Q: The target is glutaredoxin 2 from Actinomycetes, possibly just one domain of it: MKATLGITLIGRQGCHLCEEAQNILAGVIARFAAENPLIEYVIDDVDVDSDLELRDKYSDEVPVLLINGQQVAFLKFDADRIYSRLGDFAKN
The starting binder is a nanobody: QVQLVESGGGLVQPGGSLRLSCAASGSIRYRFALGWYRQAPGKQRELVAHILSQDPPYYADSVKGRFTISRDNAKNTVYLQMNSLKPEDTAVYYCNEHPHFYFGDYEYYQYNPYSWGQGTQVTVSS

Predicted structure:
Amino acid sequence: MKATLGITLIGRQGCHLCEEAQNILAGVIARFAAENPLIEYVIDDVDVDSDLELRDKYSDEVPVLLINGQQVAFLKFDADRIYSRLGDFAKN
Amino acid sequence: QVQLVESGGGLVQPGGSLRLSCAASGSIRYRFALGWYRQAPGKQRELVAHILSQDPPYYADSVKGRFTISRDNAKNTVYLQMNSLKPEDTAVYYCNEHPHFYFGDYEYYQYNPYSWGQGTQVTVSS
Repeated sequence: MKATLGITLIGRQGCHLCEEAQNILAGVIARFAAENPLIEYVIDDVDVDSDLELRDKYSDEVPVLLINGQQVAFLKFDADRIYSRLGDFAKN
Repeated sequence: QVQLVESGGGLVQPGGSLRLSCAASGSIRYRFALGWYRQAPGKQRELVAHILSQDPPYYADSVKGRFTISRDNAKNTVYLQMNSLKPEDTAVYYCNEHPHFYFGDYEYYQYNPYSWGQGTQVTVSS
């Protein structure tokens, strides 16, 4: 039985926090995948400025991480917390 | 499917240099970067550097100016040149596929990273 995790990272090019977040996230995903085999990931990286609804909702909070559509982190990412949340969503 | 093999670690004095190699077999999907990661005892695995074919490489702040990542497409190999090594660079170094985030148009892709290899030990001590 395989789980699929939807990973959405919302941000903006030229955003220092967004660059930091993508590198933290990529490292956390790589670690989680090594320790939790048989999980598939669908990754979507989103420009917050590409849609007025996204801009209205997230522009002051970027970078924003959604897992399966639920916001789990914003601004500054903590690798251990995100790892734990990936585990929570993989159970379902 | 891609298989990645790390090599080139060793024991070196502070200020010394080492060159790590990551040899890939099979196809590397163009949407995925290759990255070097490291894990010191008692710490989480962290990204050190990554490279795509067209973008400038990324480096963690702790290694900027000292480490250089490069790619030889003919040999399907990624290198990490480590200069001015410090004791805090001591870790097991790993190579793996690395997801890439560009904040562009809406675009979904599947990412199924492979298991981590055994890595290559780098020890910097006097």
Where do they meet?

A: The binder's CDR3 runs along the target strand from Y41 to D47, hydrogen bonding through its backbone. Binder F101 sits between that strand and a neighbouring helix, whose A26, A30, A33 and A34 meet other CDR3 and framework residues. Numbering is sequential along each chain, not an antibody scheme. All structures and binding effects here are computed, not measured.

Q: The starting design is our reference. Binder Y102 has backbone hydrogen bonds to target Q13 and D45, while Y109 and Y111 lie along the strand, touching I43. What are Y102H, Y109L and Y111S likely to do to binding?

A: Likely diminish it greatly. No reliable pose emerges. Serine probably cannot replace Y111's packing on target I29, Y41 and I43, though the substitutions aren't separated.

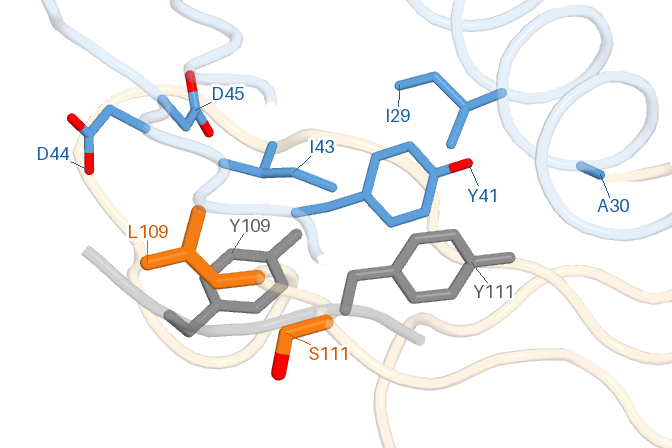
Y111S and Y109L near target I29, Y41 and I43, with old side chains gray, new ones orange and target residues blue. The close-ups each come from a single predicted structure, whose polar contacts are dashed; only those that persist from model to model count as bonds in the text.

Q: Binder Y109 both packs on target I43 and pairs with its backbone. Is Y109T alone an upgrade?

A: No, more of a predicted sidegrade. Threonine keeps the backbone bond without the packing, and new contacts include a salt bridge from binder R31 to target D45. The ring seems dispensable.

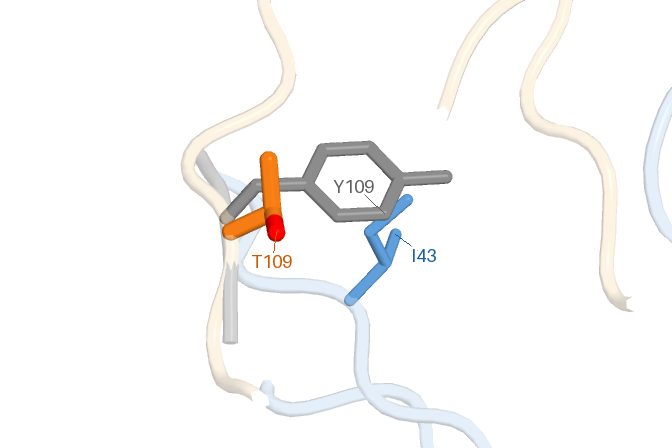
Y109T beside target I43.

Q: Binder P99 rests on target A26, and Y102's backbone bonds to target Q13 and D45. Can you tell me whether P99Y with Y102N improves or worsens binding?

A: It's predicted to worsen it sharply, leaving the placement uncertain. Replacing a rigid proline with a bulky ring may disturb the loop, but Y102N could contribute too.

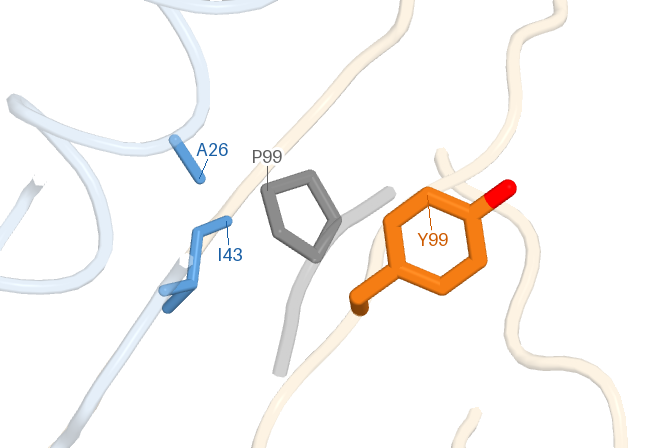
P99Y, laid onto the reference pose, near target A26 and I43.

Q: Binder Y106 grazes target D44 and S50, Y111 packs on target I29, Y41 and I43, and P113 on target A33 and Y41. What should Y106L, Y111M and P113V do?

A: Likely diminish binding, and the pose becomes doubtful. All three replacements are hydrophobic, so greasiness alone apparently cannot stand in for the original shapes.

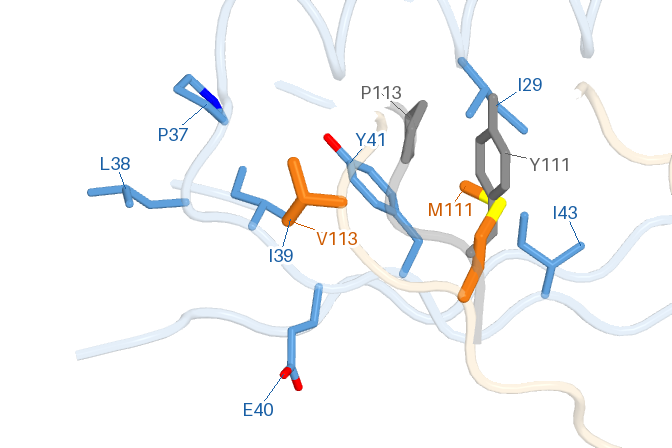
Y111M and P113V near target I29, Y41 and I43.

Q: Binder D105 only brushes target D45, Y109 lies on target I43, and N112 has no steady partner. Are D105Y, Y109L and N112D an upgrade?

A: No, a large predicted downgrade, with no dependable pose. The old contacts hardly explain it, since two positions contribute little and Y109 tolerates threonine.

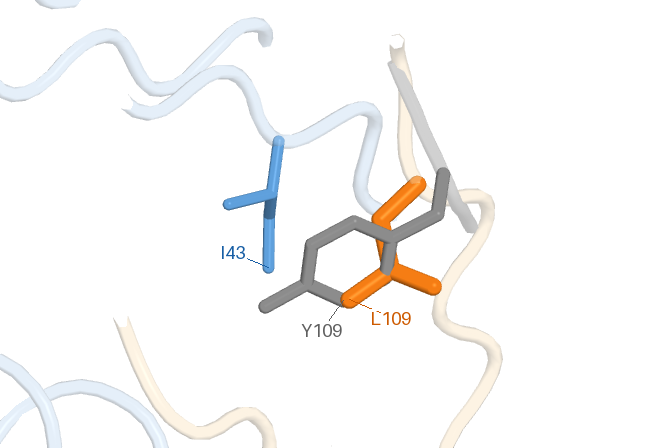
Y109L next to target I43.

Q: Binder F101 nestles among target L9, Q22, L25, A26, I29, I43 and D45. F103 covers target L9 through R12 and C18, and N112 is free. Do F101L, F103G and N112E improve or worsen binding?

A: They worsen it badly in the prediction, and the binder finds no settled position. Shrinking both phenylalanines presumably gives up too much buried surface.

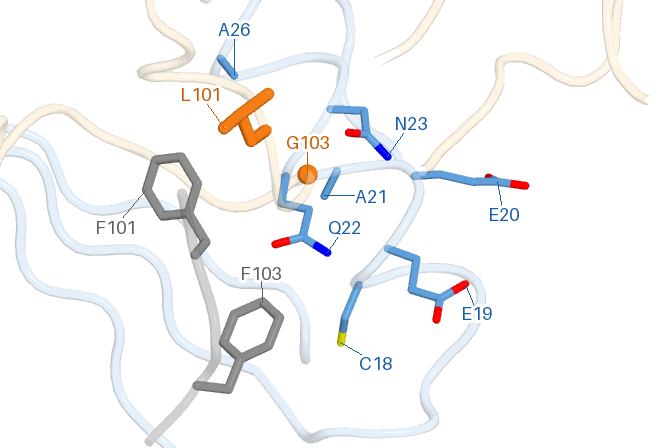
F103G and F101L, laid onto the reference pose, near target C18, Q22 and A26.

Q: Those two rings both touch target L9. What are F101I and F103L likely to do?

A: Likely diminish binding severely, again without a trustworthy pose. Smaller, branched side chains may not fill the space a flat ring does, though which position matters is unresolved.

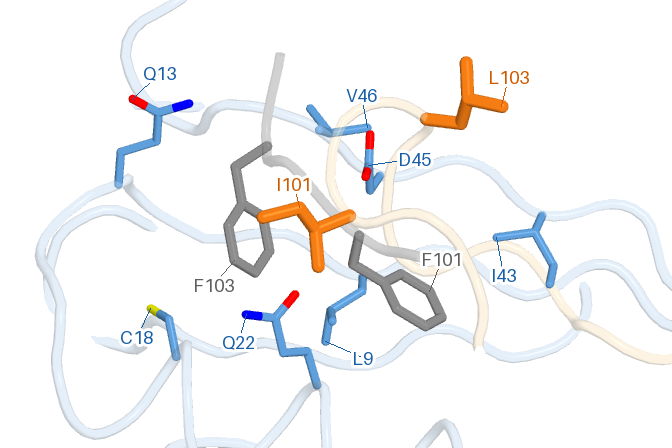
F103L and F101I, laid onto the reference pose, near target L9, C18 and I43.

Q: Binder E107 skims target I43, D44 and D45, Y109 lies on target I43, and N112 holds nothing. Are E107R, Y109R and N112E an upgrade?

A: No, a sidegrade by prediction. R107 forms a salt bridge with target D44 and packs on target V46. R109 keeps the backbone bond but not the packing, and binder P113 leaves target Y41. Gains and losses may cancel.

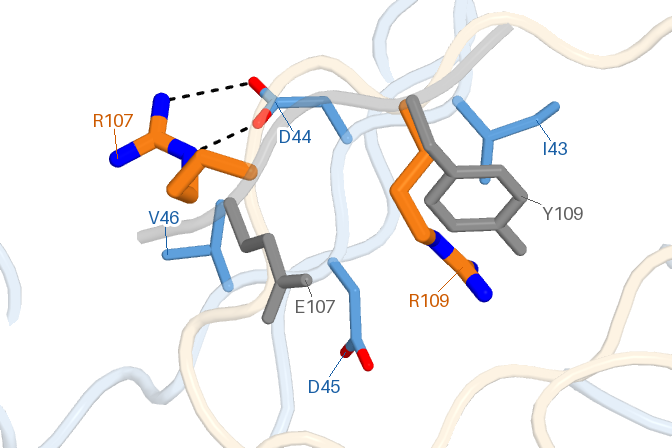
E107R and Y109R along target I43, D44, D45 and V46.

Q: Binder Y106 makes only glancing contact with target D44 and S50. Can you tell me whether Y106K improves or worsens binding?

A: It's expected to worsen it greatly, and no convincing pose remains. Such light contacts don't explain that. Perhaps the tyrosine supports the loop's shape.

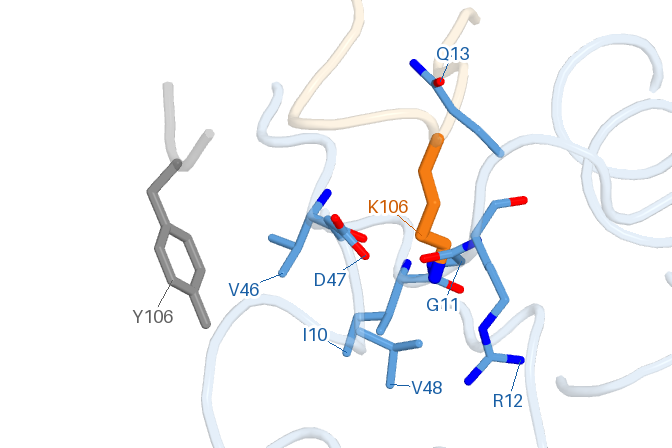
Y106K, laid onto the reference pose, near target R12, Q13 and D47.

Q: Binder Y102 and F103 both bond to target D45 through their backbones, F103 also covers the patch around target G11, and N112 is unengaged. What will Y102D, F103M and N112D likely do?

A: Likely diminish binding, with the pose left unclear. Extra negative charge may suit this acidic strand poorly, but methionine's part is unknown.

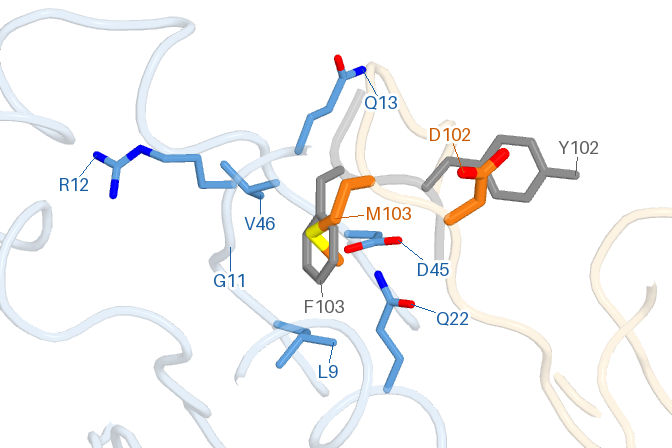
F103M and Y102D near target L9, Q13 and D45.

Q: Binder E107 hardly reaches the strand, and P113 sits on target A33 and Y41. Is E107R with P113Y an upgrade?

A: Yes, a predicted upgrade, and it becomes the reference. R107 again pairs with target D44, replacing like charges with opposite ones. Y113 spreads over target I29, A30 and A33, while binder Y111 gives up I29 and I43. Both changes make chemical sense, but neither is tested alone.

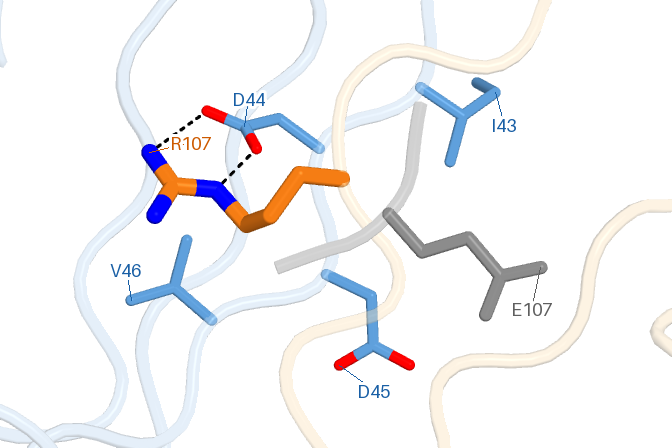
E107R beside target D44 and V46.

Q: In this reference, binder F101 still lies between helix and strand, Y102's backbone bonds to target Q13 and D45, and R107 holds target D44. Do F101L, Y102L and R107S improve or worsen binding?

A: The prediction is much worse, with no credible placement. Serine cannot make the salt bridge, and leucine probably fills F101's pocket less well.

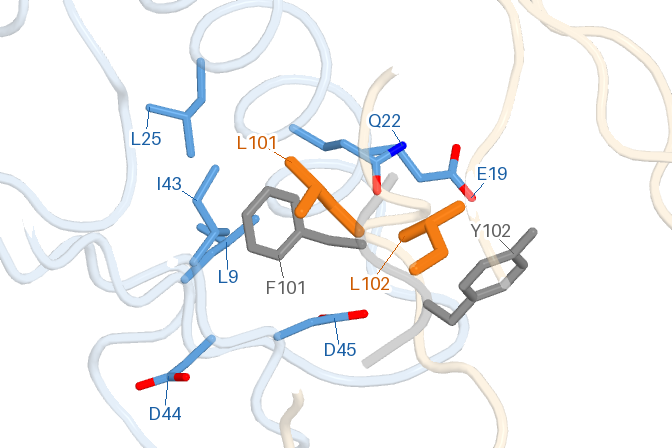
F101L and Y102L near target L9, Q22, I43 and D45.

Q: Binder D105 now pairs with target D45's backbone and hydrogen bonds to target D47 and S50. What's D105G likely to do to binding?

A: Likely enhance it, so this is the new reference. G105 lets go of D47 and S50, but the binder backbone at G104, G105 and Y106 now bonds to target D45. Glycine plausibly lets the loop turn more closely while removing a negative charge from acidic surroundings.

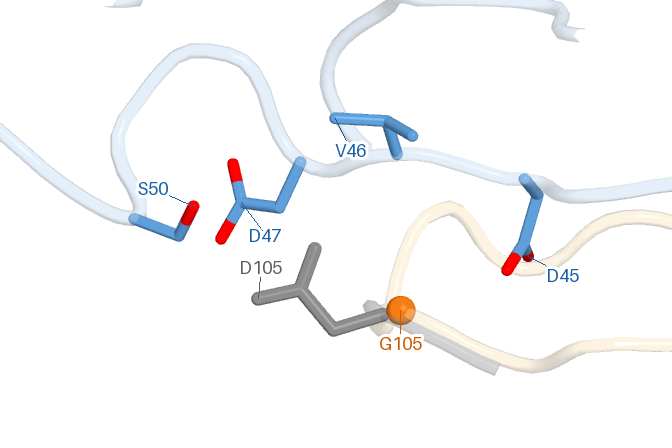
D105G near target D45, D47 and S50.

Q: The binder's A33, in CDR1, has no steady contact, while F103 covers target L9 through R12 and C18. Is A33V with F103G an upgrade?

A: No, a predicted downgrade. V33 touches nothing steadily. G103 keeps its backbone bond to target D45, but the ring's packing goes, as do bonds to D45 from binder G104, G105 and Y106. The loop may shift, and either substitution could be responsible.

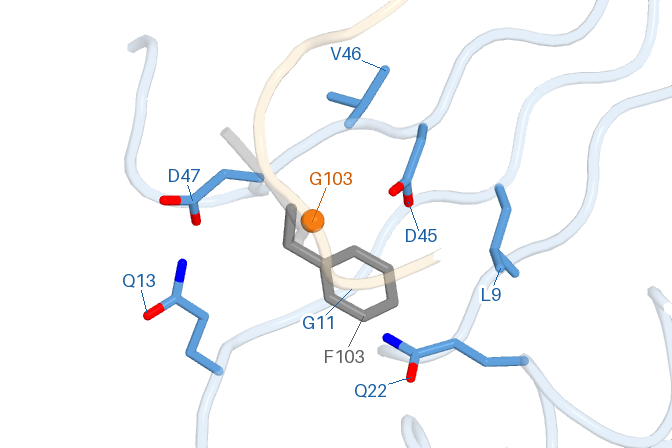
F103G near target L9, G11 and D45.

Q: Binder H100 hydrogen bonds to target Q22, and Y106's backbone to target D45. Can you tell me whether H100R with Y106L improves or worsens binding?

A: It's modelled to worsen it considerably. Yet R100 keeps the Q22 bond and adds a salt bridge to target E19, and L106 retains its backbone bonds. The contacts don't account for the drop, though it echoes the other variants lacking Y106.

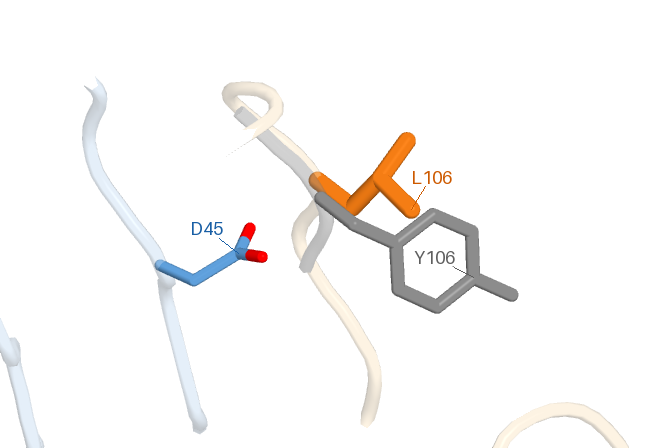
Y106L beside target D45.

Q: Binder Y102 bonds to target D45 through its backbone, and Y109 now only grazes target Y41. What are Y102N and Y109W likely to do?

A: Likely diminish binding. N102 keeps the bond, and W109 merely brushes target Y41 and V42. Binder Y114 gains helix contacts, but Y113 leaves target A33, and G105 and Y106 lose bonds to target D45, which may be the cost.

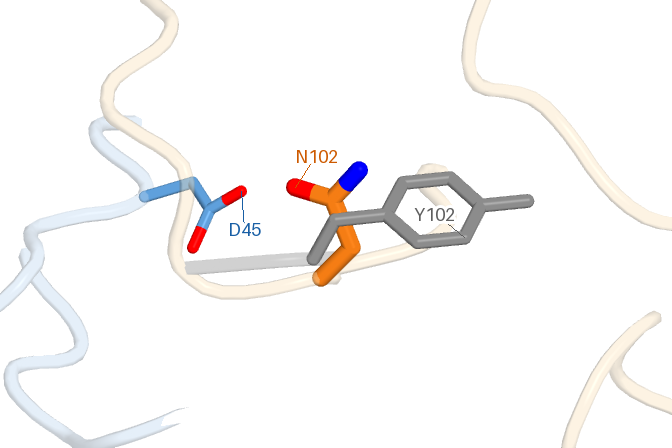
Y102N beside target D45.

Q: Binder L52, in CDR2, has no steady contact. Y102 and F103 bond to target D45, with F103's ring over target G11 and its neighbours. Are L52F, Y102T and F103G an upgrade?

A: Yes, a predicted upgrade, and the reference moves to this variant. T102's backbone bonds to target Q22 and D45, G103 keeps its D45 bond, and F52 has no steady partner. Binder R45, L47 and F101 gain packing on target A34, G27 and L25, respectively. Since F103G fares worse alongside A33V, its effect seems to depend on its companions.

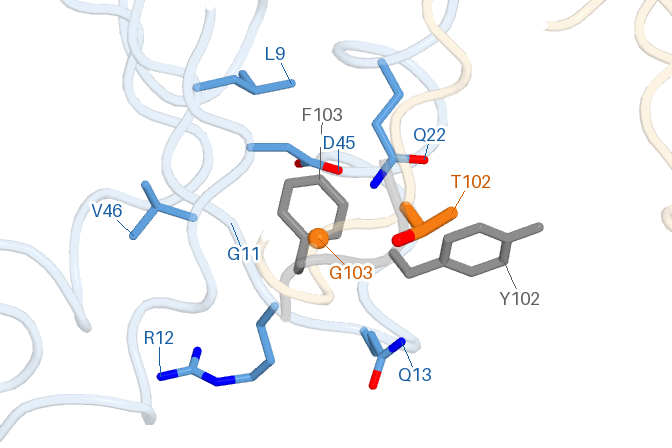
F103G and Y102T near target G11, Q22 and D45.

Q: Binder Q110 pairs with the backbone of target Y41, while P57 and Y114 have no lasting contact. Do P57T, Q110G and Y114M improve or worsen binding?

A: They're predicted to worsen it a great deal. G110 keeps the pairing and M114 reaches target A30 and A33, while binder L47 leaves target G27. That hardly explains so large a fall. Losing a proline and adding a glycine might loosen the binder.

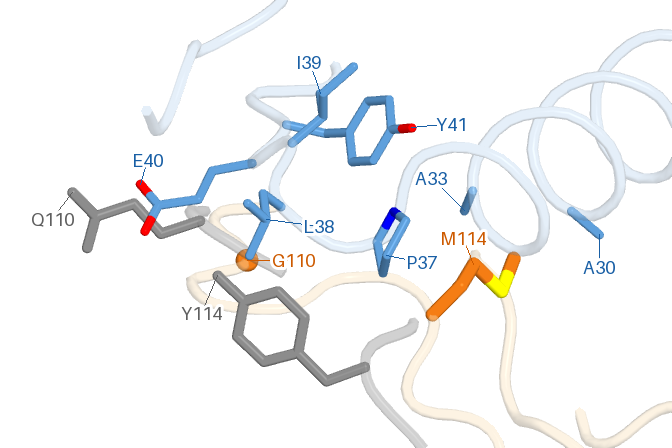
Q110G and Y114M near target A30, A33 and Y41.

Q: Binder Y58 rests on target N23, F101 occupies its pocket, and Y111 packs on target Y41 and I43. What are Y58E, F101L and Y111D likely to do?

A: Likely diminish binding steeply, with no well-defined pose. Three packing rings go at once, and aspartate is probably a poor match for that hydrophobic stretch of strand.

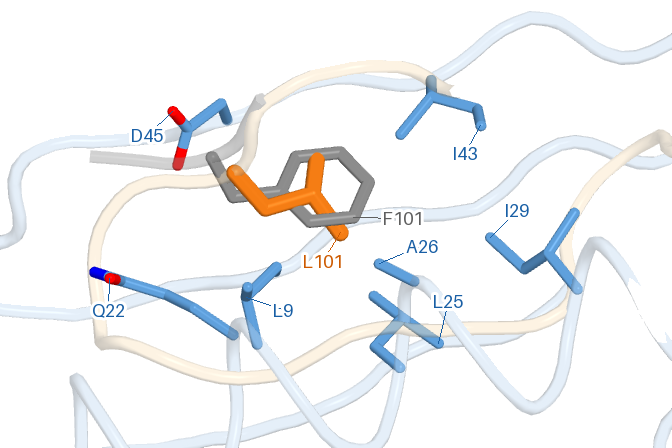
F101L, laid onto the reference pose, among target L9, L25, A26 and I43.

Q: Which design comes out best overall?

A: The one carrying L52F, Y102T, F103G, D105G, E107R and P113Y. It is predicted to bind far better than the start, with moderate confidence in its interface. Its sequence is: QVQLVESGGGLVQPGGSLRLSCAASGSIRYRFALGWYRQAPGKQRELVAHIFSQDPPYYADSVKGRFTISRDNAKNTVYLQMNSLKPEDTAVYYCNEHPHFTGGGYRYYQYNYYSWGQGTQVTVSS

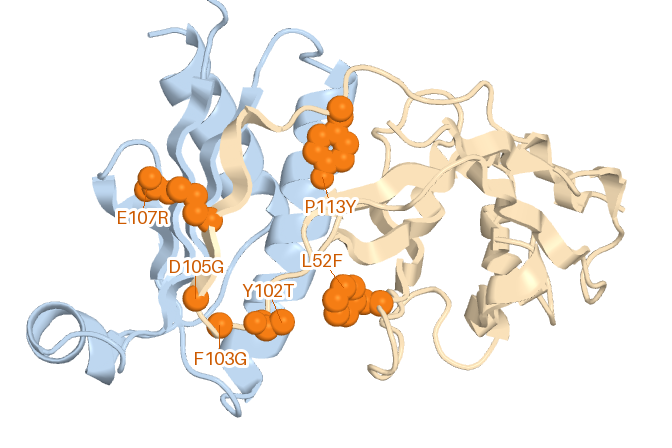
The final complex, target pale blue and binder pale orange, with side chains that differ from the start as orange spheres.

Q: So what does this target want from a binder?

A: The predictions favor a CDR3 whose backbone hydrogen bonds along target Y41, I43 and D45, with glycine at binder 105 and arginine at 107 facing target D44. They favor rings for packing: F101 among target L9, L25, A26 and I43, Y111 on target Y41 and I43, and Y113 on target A30 and A33, with the framework covering more of that helix. Every variant replacing F101 or Y111 fares worse, although always with other substitutions.

Binder 109 can do without its ring, and 102 and 103 can be small in the right combination. The predictions argue against replacing Y106, against adding acidic residues near the target's acidic strand, and against assuming that more contacts mean tighter binding.